# Fitting a minibinder to a citrate lyase acyl carrier protein

Target, the citrate lyase acyl carrier protein from Synergistales: MIQKRRGQAGSLESCDALVIVELSDDEKGLLLDLDSPSLLSYEEDMKNAVIDTLSSLGVADALVKVQDRGSLDCTLRARVETAVRRALSTQKNGEMR

Starting minibinder, 93 residues: MSEKQRVIYRILESSGSDKLYDLLIAFYKKKKGKASEKEFKKRAEKYLKKAQKIVEKNPYSPEQKANVFLVLADLVLDEFGLDLKEFIEFLKQ

Predicted starting complex, target first:
Amino acid sequence: MIQKRRGQAGSLESCDALVIVELSDDEKGLLLDLDSPSLLSYEEDMKNAVIDTLSSLGVADALVKVQDRGSLDCTLRARVETAVRRALSTQKNGEMR
Amino acid sequence: MSEKQRVIYRILESSGSDKLYDLLIAFYKKKKGKASEKEFKKRAEKYLKKAQKIVEKNPYSPEQKANVFLVLADLVLDEFGLDLKEFIEFLKQ
């Protein structure tokens, strides 16, 4: 089976975040690439949102790229969750919304 | 405000979150019939109540409020294999 271990959710629209998750089997833990106009004030909050969401879904090893456009905490968490679930499903891997 | 946010905002402003719930159920029935309808109803109710609590506790703009409902609706739709873009098109009809 071709390894389709990538999922994507969200958009670059205002108040949203585009999240790409690539699940890893190399046991290097979380690799997070976070691009946000809010980094100076909210970097740790955003990192925690990603970490908490991955932990709740049982994901320990992933590359996560976030392109944030002013997302709320609940928005970021939702996009990470959807991207992870899509990465776990071959039917939704790589889909853009 | 995006097109998706604008569609959601108009429903919330004119009719409230109860109407958005009814529209989610109608869309589910159109796409999936009665299969797992009871489970979808429970999940949709849970997420829309969560969205309502979030917007009640925070001084969010209309765009931010619409986004909260949009993303939680997206979550429940995705859990049941349904597409948000198709739901937005359904709402525009």

The site on the target combined a helical face (Cys74, Thr75, Ala78, Arg79, Glu81, Thr82, Arg85 and Arg86) with strand residues Cys15 and Asp16 and loop residues Glu13, Ser14 and Leu72. The starting binder met this surface mainly through its fourth helix, with further contacts from its own Ser2, Gln5, Ile54 and Tyr60.

All structures and effects on binding described here were computed by a prediction model, and none was measured in a laboratory. Each candidate was made from the best design so far, called the baseline, and compared with it.

## 1. V71A

Binder Val71, in helix 4, rested against target Thr75 and Arg79. With alanine in its place, predicted affinity was far higher, and this candidate became the baseline.

Ala71 touched the same residues with less bulk. Binder Gln64 gained contact with target Cys15, and binder Asn67 traded its hydrogen bond to target Thr75 for one to Asp16, while binder Ser2 lost its bond to target Glu13. The smaller side chain probably let the helix settle more comfortably against the site.

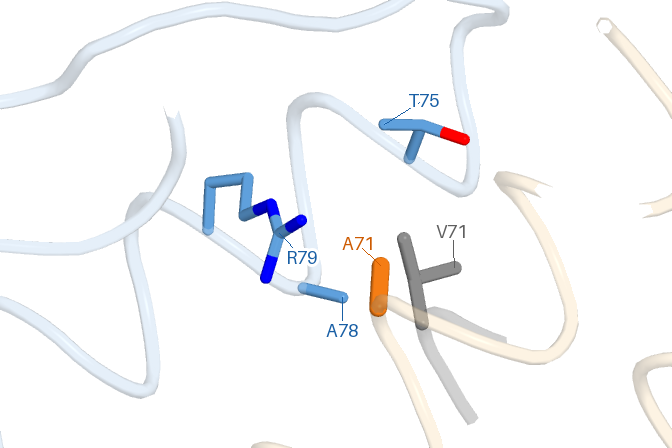
V71A beside target Thr75, Ala78 and Arg79, with the old side chain gray, the new one orange and target residues blue. Only one of the repeated predictions is pictured each time, with dashes for its possible hydrogen bonds; the description keeps to bonds found in a majority of the models.

## 2. Q5Y

In helix 1, binder Gln5 hydrogen-bonded to the backbone of target Ser14. The tyrosine candidate scored below the baseline and was dropped.

Tyr5 formed hydrogen bonds to target Ser11 and Asp16 and lay against Glu13, but binder Asn67 lost its bonds to target Asp16 and the Cys15 backbone. The large ring may have won its contacts at the expense of more useful ones nearby.

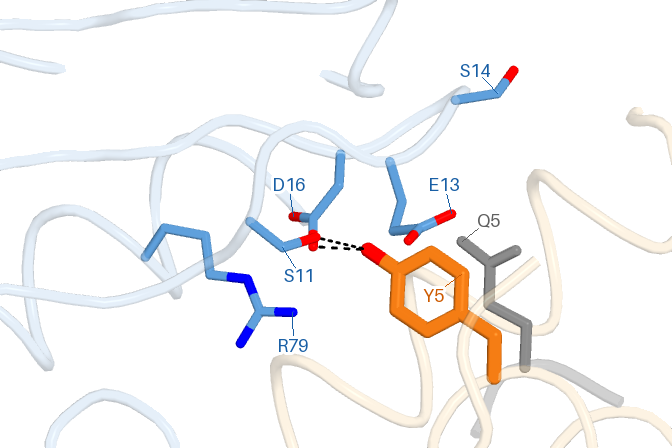
Q5Y with target Ser11, Glu13, Ser14 and Asp16.

## 3. V68T

Binder Val68, in helix 4, sat against target Cys74. Threonine, similar in shape but bearing a hydroxyl, was expected to give a weaker binder, so valine stayed.

Thr68 only grazed target Leu72, Cys74 and Thr75. Exchanging a methyl for a polar group likely loosened the packing on this mostly nonpolar patch.

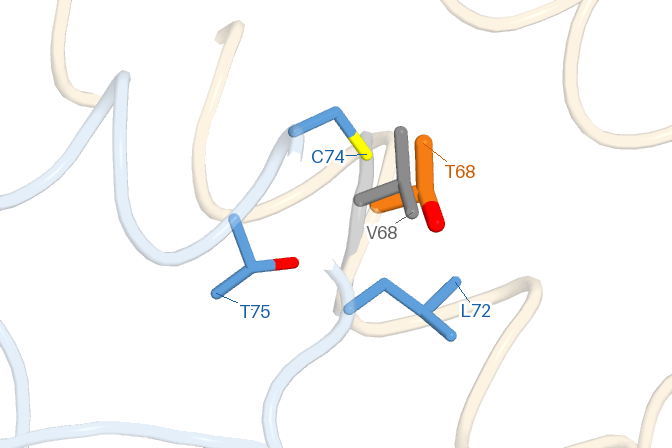
V68T near target Leu72, Cys74 and Thr75.

## 4. Q52K

Gln52, in the binder's third helix, had no lasting contact with the target. Lysine left predicted affinity about the same and was not retained. It found no partner on the target either, so its added charge was presumably too distant to matter.

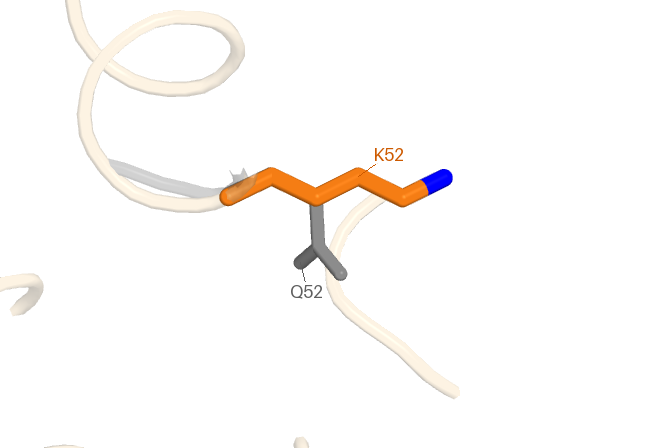
Q52K, with no target residue close enough to be drawn.

## 5. D22E

Binder Asp22 lay in helix 2, outside the interface. The glutamate candidate scored level with the baseline, which stood. Glu22 kept the negative charge, and its extra length brought no steady contact, which probably explains the neutral result.

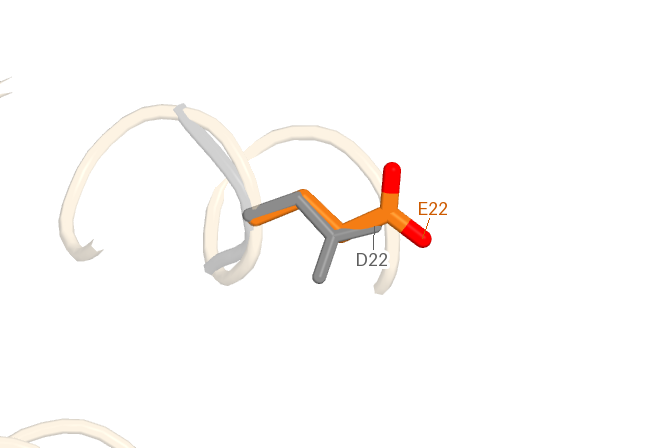
D22E, with no target residue within drawing range.

## 6. N67R

From helix 4, binder Asn67 touched target Cys15 and Asp16, hydrogen-bonding to Asp16 and the Cys15 backbone. Arginine made little difference to predicted affinity, and the baseline was kept.

Arg67 formed salt bridges with target Glu13 and Asp16 and a hydrogen bond to the Ser14 backbone. However, it also approached the positive target Arg79, and binder Ser2 and Glu63 lost contacts. The gains and costs seem to have cancelled.

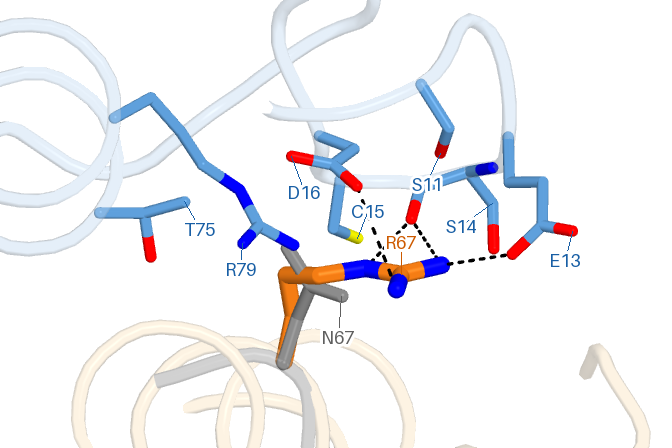
N67R among target Glu13, Ser14, Cys15, Asp16 and Arg79.

## 7. D74S

Binder Asp74, in helix 4, formed salt bridges with target Arg79 and Arg86. The serine candidate was expected to be a far weaker binder and was discarded.

It could not be placed reliably on the target, leaving no new contacts to interpret. A short, neutral serine cannot balance arginine's charge, which suggests that the carboxylate had been an anchor.

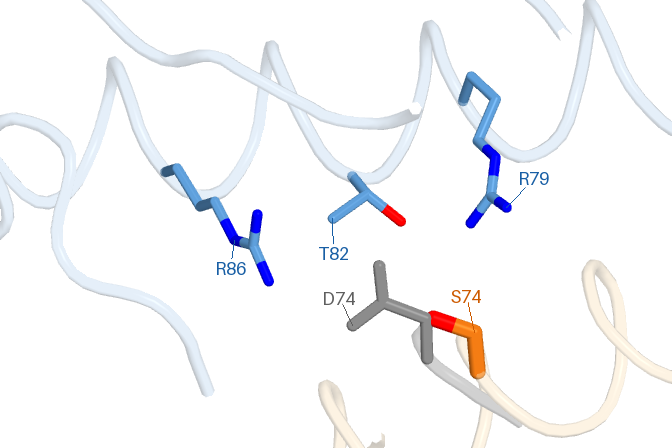
D74S with target Arg79, Thr82 and Arg86.

## 8. L75T

Next along helix 4, binder Leu75 lay against target Glu81 and Thr82. Predicted affinity was much lower with threonine, and leucine remained.

The new residue still touched target Glu81 and hydrogen-bonded to Thr82, with a backbone hydrogen bond to Arg85 as well. Elsewhere, binder Gln64 lost contact with target Cys15, and binder Asn67 lost its bond to target Asp16. Polar groups must shed water to pair up, so the new bonds may have repaid little of leucine's lost nonpolar surface.

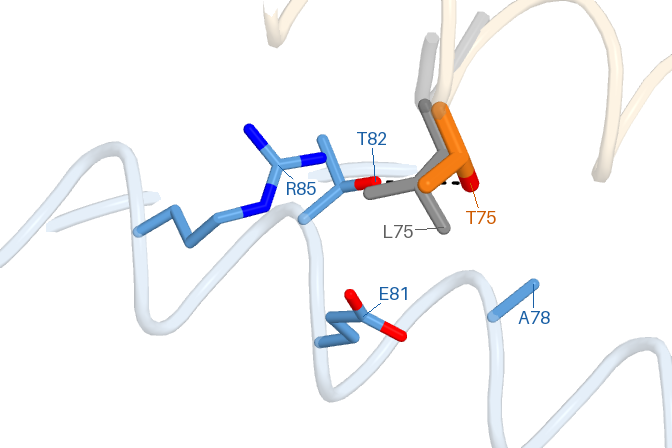
L75T facing target Ala78, Glu81, Thr82 and Arg85.

## 9. L72S

The binder's own Leu72, in helix 4, only brushed target Ala78. With serine there, the candidate scored far below the baseline and was set aside.

Ser72 had no steady target contact. Binder Ala71 parted from target Thr75, binder Glu63 lost its bond to target Ser14, and binder Asn67 switched a bond from target Asp16 to the Ser14 backbone. Such scattered changes suggest that leucine had supported the binder's fold or the seating of the helix.

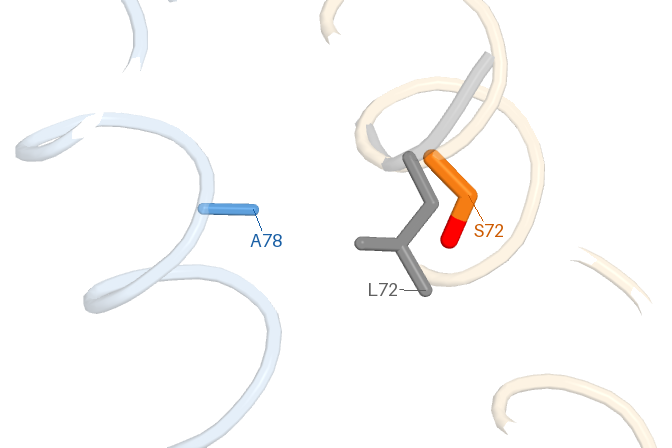
L72S near target Ala78.

## 10. A71I

Binder Ala71, carried forward from the first candidate, nestled against target Thr75 and Arg79. Isoleucine made predicted affinity far lower, so alanine was kept.

The prediction gave no dependable arrangement of the complex. Since alanine had also outscored valine, the likeliest reading is that this spot had too little room for a branched side chain.

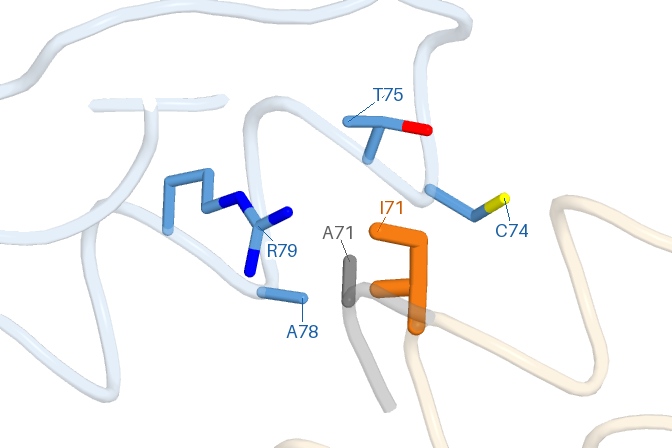
A71I beside target Cys74, Thr75, Ala78 and Arg79.

## 11. F80L

Binder Phe80 belonged to helix 4 but made no sustained contact with the target. The leucine candidate was expected to be a weaker binder and went no further.

Leu80 did not engage the target either, so the contacts do not explain the result. The aromatic ring may have contributed to packing within the binder.

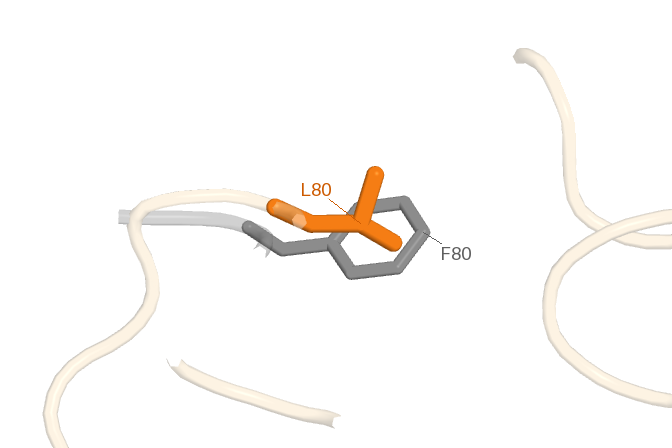
F80L, with no target residue near enough to appear.

## 12. V68A

This replacement shortened binder Val68, the helix 4 residue resting on target Cys74. The candidate scored below the baseline, and valine again stayed.

Ala68 made only glancing contact with target Leu72, Cys74 and Thr75, although binder Leu72 now pressed on target Ala78. Together with V68T, this suggested that the position needed both valine's bulk and its nonpolar character.

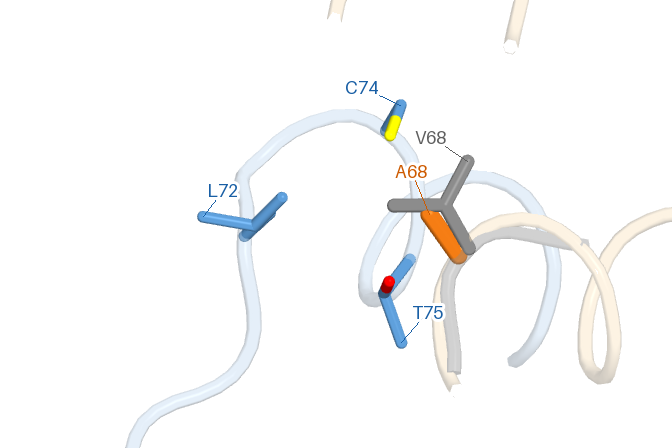
V68A with target Leu72, Cys74 and Thr75.

## 13. E79Q

Binder Glu79, in helix 4, lay against target Arg85 and formed a salt bridge with it, while also sitting close to the negative target Glu81. Predicted affinity was higher with glutamine, and the candidate became the new baseline, carrying V71A+E79Q.

Gln79 still leaned on target Arg85, and binder Leu72 gained firmer contact with target Ala78. Glutamine keeps roughly the shape of glutamate without its charge, so relief from repulsion probably outweighed the lost salt bridge.

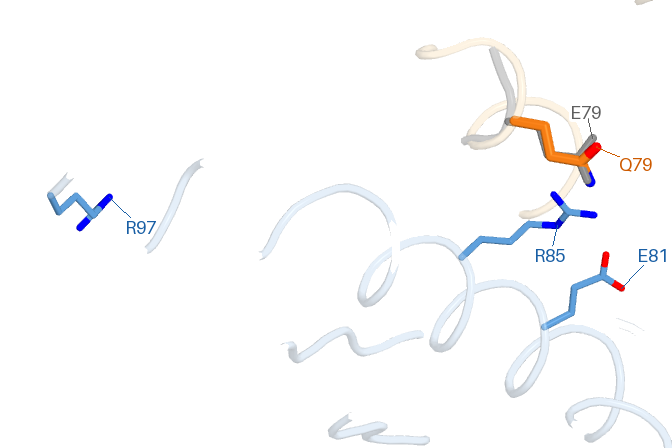
E79Q with target Glu81, Arg85 and Arg97.

## 14. V76A

Val76, also in the binder's fourth helix, had no regular partner on the target. The alanine candidate was expected to bind about as well as the baseline and was not adopted.

Ala76 likewise stayed off the interface. Binder Val68 lost its contact with target Leu72, apparently at little cost.

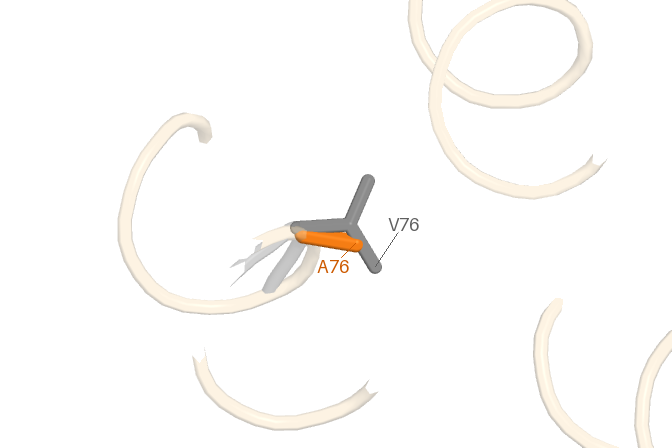
V76A, with no target residue close enough to show.

## 15. N67W

Binder Asn67 still lay against target Cys15 and Asp16 and hydrogen-bonded to them. With tryptophan, the candidate scored about even with the baseline, so asparagine remained.

Trp67 spread over target Glu13, Cys15 and Asp16 and bonded to the Ser14 backbone. Binder Lys4 gained a salt bridge with target Glu13, while binder Ser2 and Gln5 lost their contacts with that loop. As with arginine, a large side chain seemed to fit here but merely exchanged one set of interactions for another.

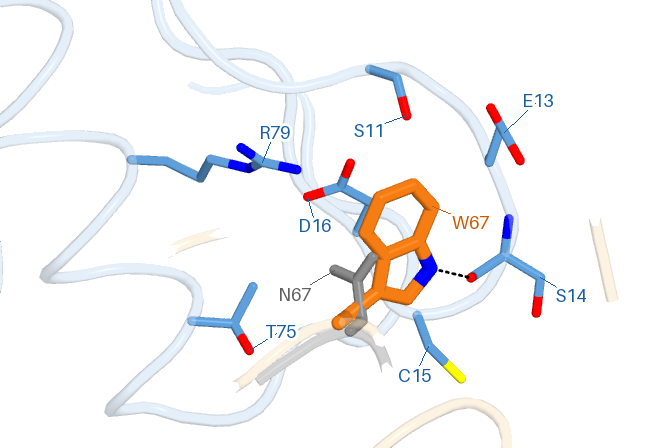
N67W among target Glu13, Ser14, Cys15 and Asp16.

## 16. S61N

Ser61, in a binder loop, made only faint contact with target Cys15. Predicted affinity was essentially unchanged by asparagine, and the baseline stood.

Asn61 remained just as peripheral, which probably limited its effect. Binder Ser2 gained a hydrogen bond to target Glu13, and binder Asn67 shifted one from target Asp16 to the Ser14 backbone, with no evident net benefit.

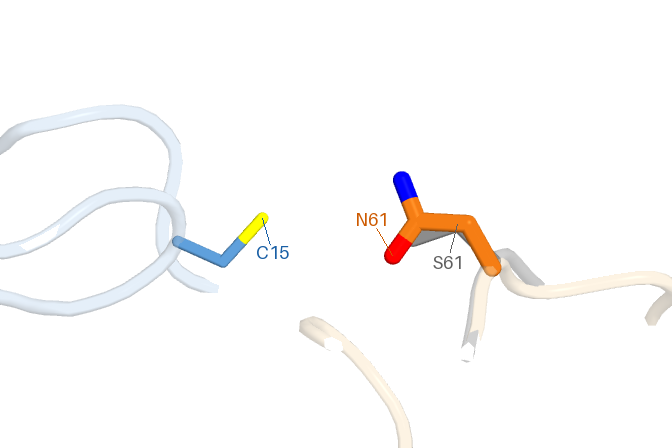
S61N near target Cys15.

## The final design

The best design overall carried V71A+E79Q. It was expected to be a far stronger binder than the starting design, and its interface was predicted with confidence.

Final sequence: MSEKQRVIYRILESSGSDKLYDLLIAFYKKKKGKASEKEFKKRAEKYLKKAQKIVEKNPYSPEQKANVFLALADLVLDQFGLDLKEFIEFLKQ

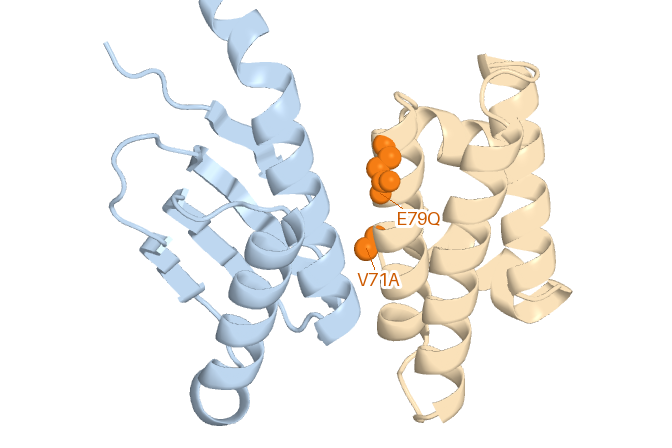
The whole final complex, with the target pale blue, the binder pale orange and the side chains changed by V71A+E79Q as orange spheres.

## What this target wants from a binder

The predictions favored an interface carried by binder helix 4. At its center, position 71 did best with a small alanine against target Thr75 and Arg79. On either side, larger nonpolar residues were preferred: binder Val68 on target Leu72 and Cys74, and binder Leu75 on target Ala78, Glu81 and Thr82. Binder Leu72 and Phe80 also mattered despite little or no target contact, possibly as structural supports.

The favored charge depended on the neighborhood. Binder Asp74 paired with target Arg79 and Arg86, and binder Asp78, which was never varied, also paired with Arg86. At binder position 79, close to target Glu81, neutral glutamine was preferred. Binder position 67 was more tolerant, accepting asparagine, arginine or tryptophan about equally.

On the binder, the predictions argued against branched bulk at 71, smaller or more polar residues at 68, 72 and 75, loss of the acid at 74 or the ring at 80, glutamate at 79, and tyrosine at 5. New hydrogen bonds or salt bridges did not guarantee higher predicted affinity, and had to be weighed against the interactions they displaced.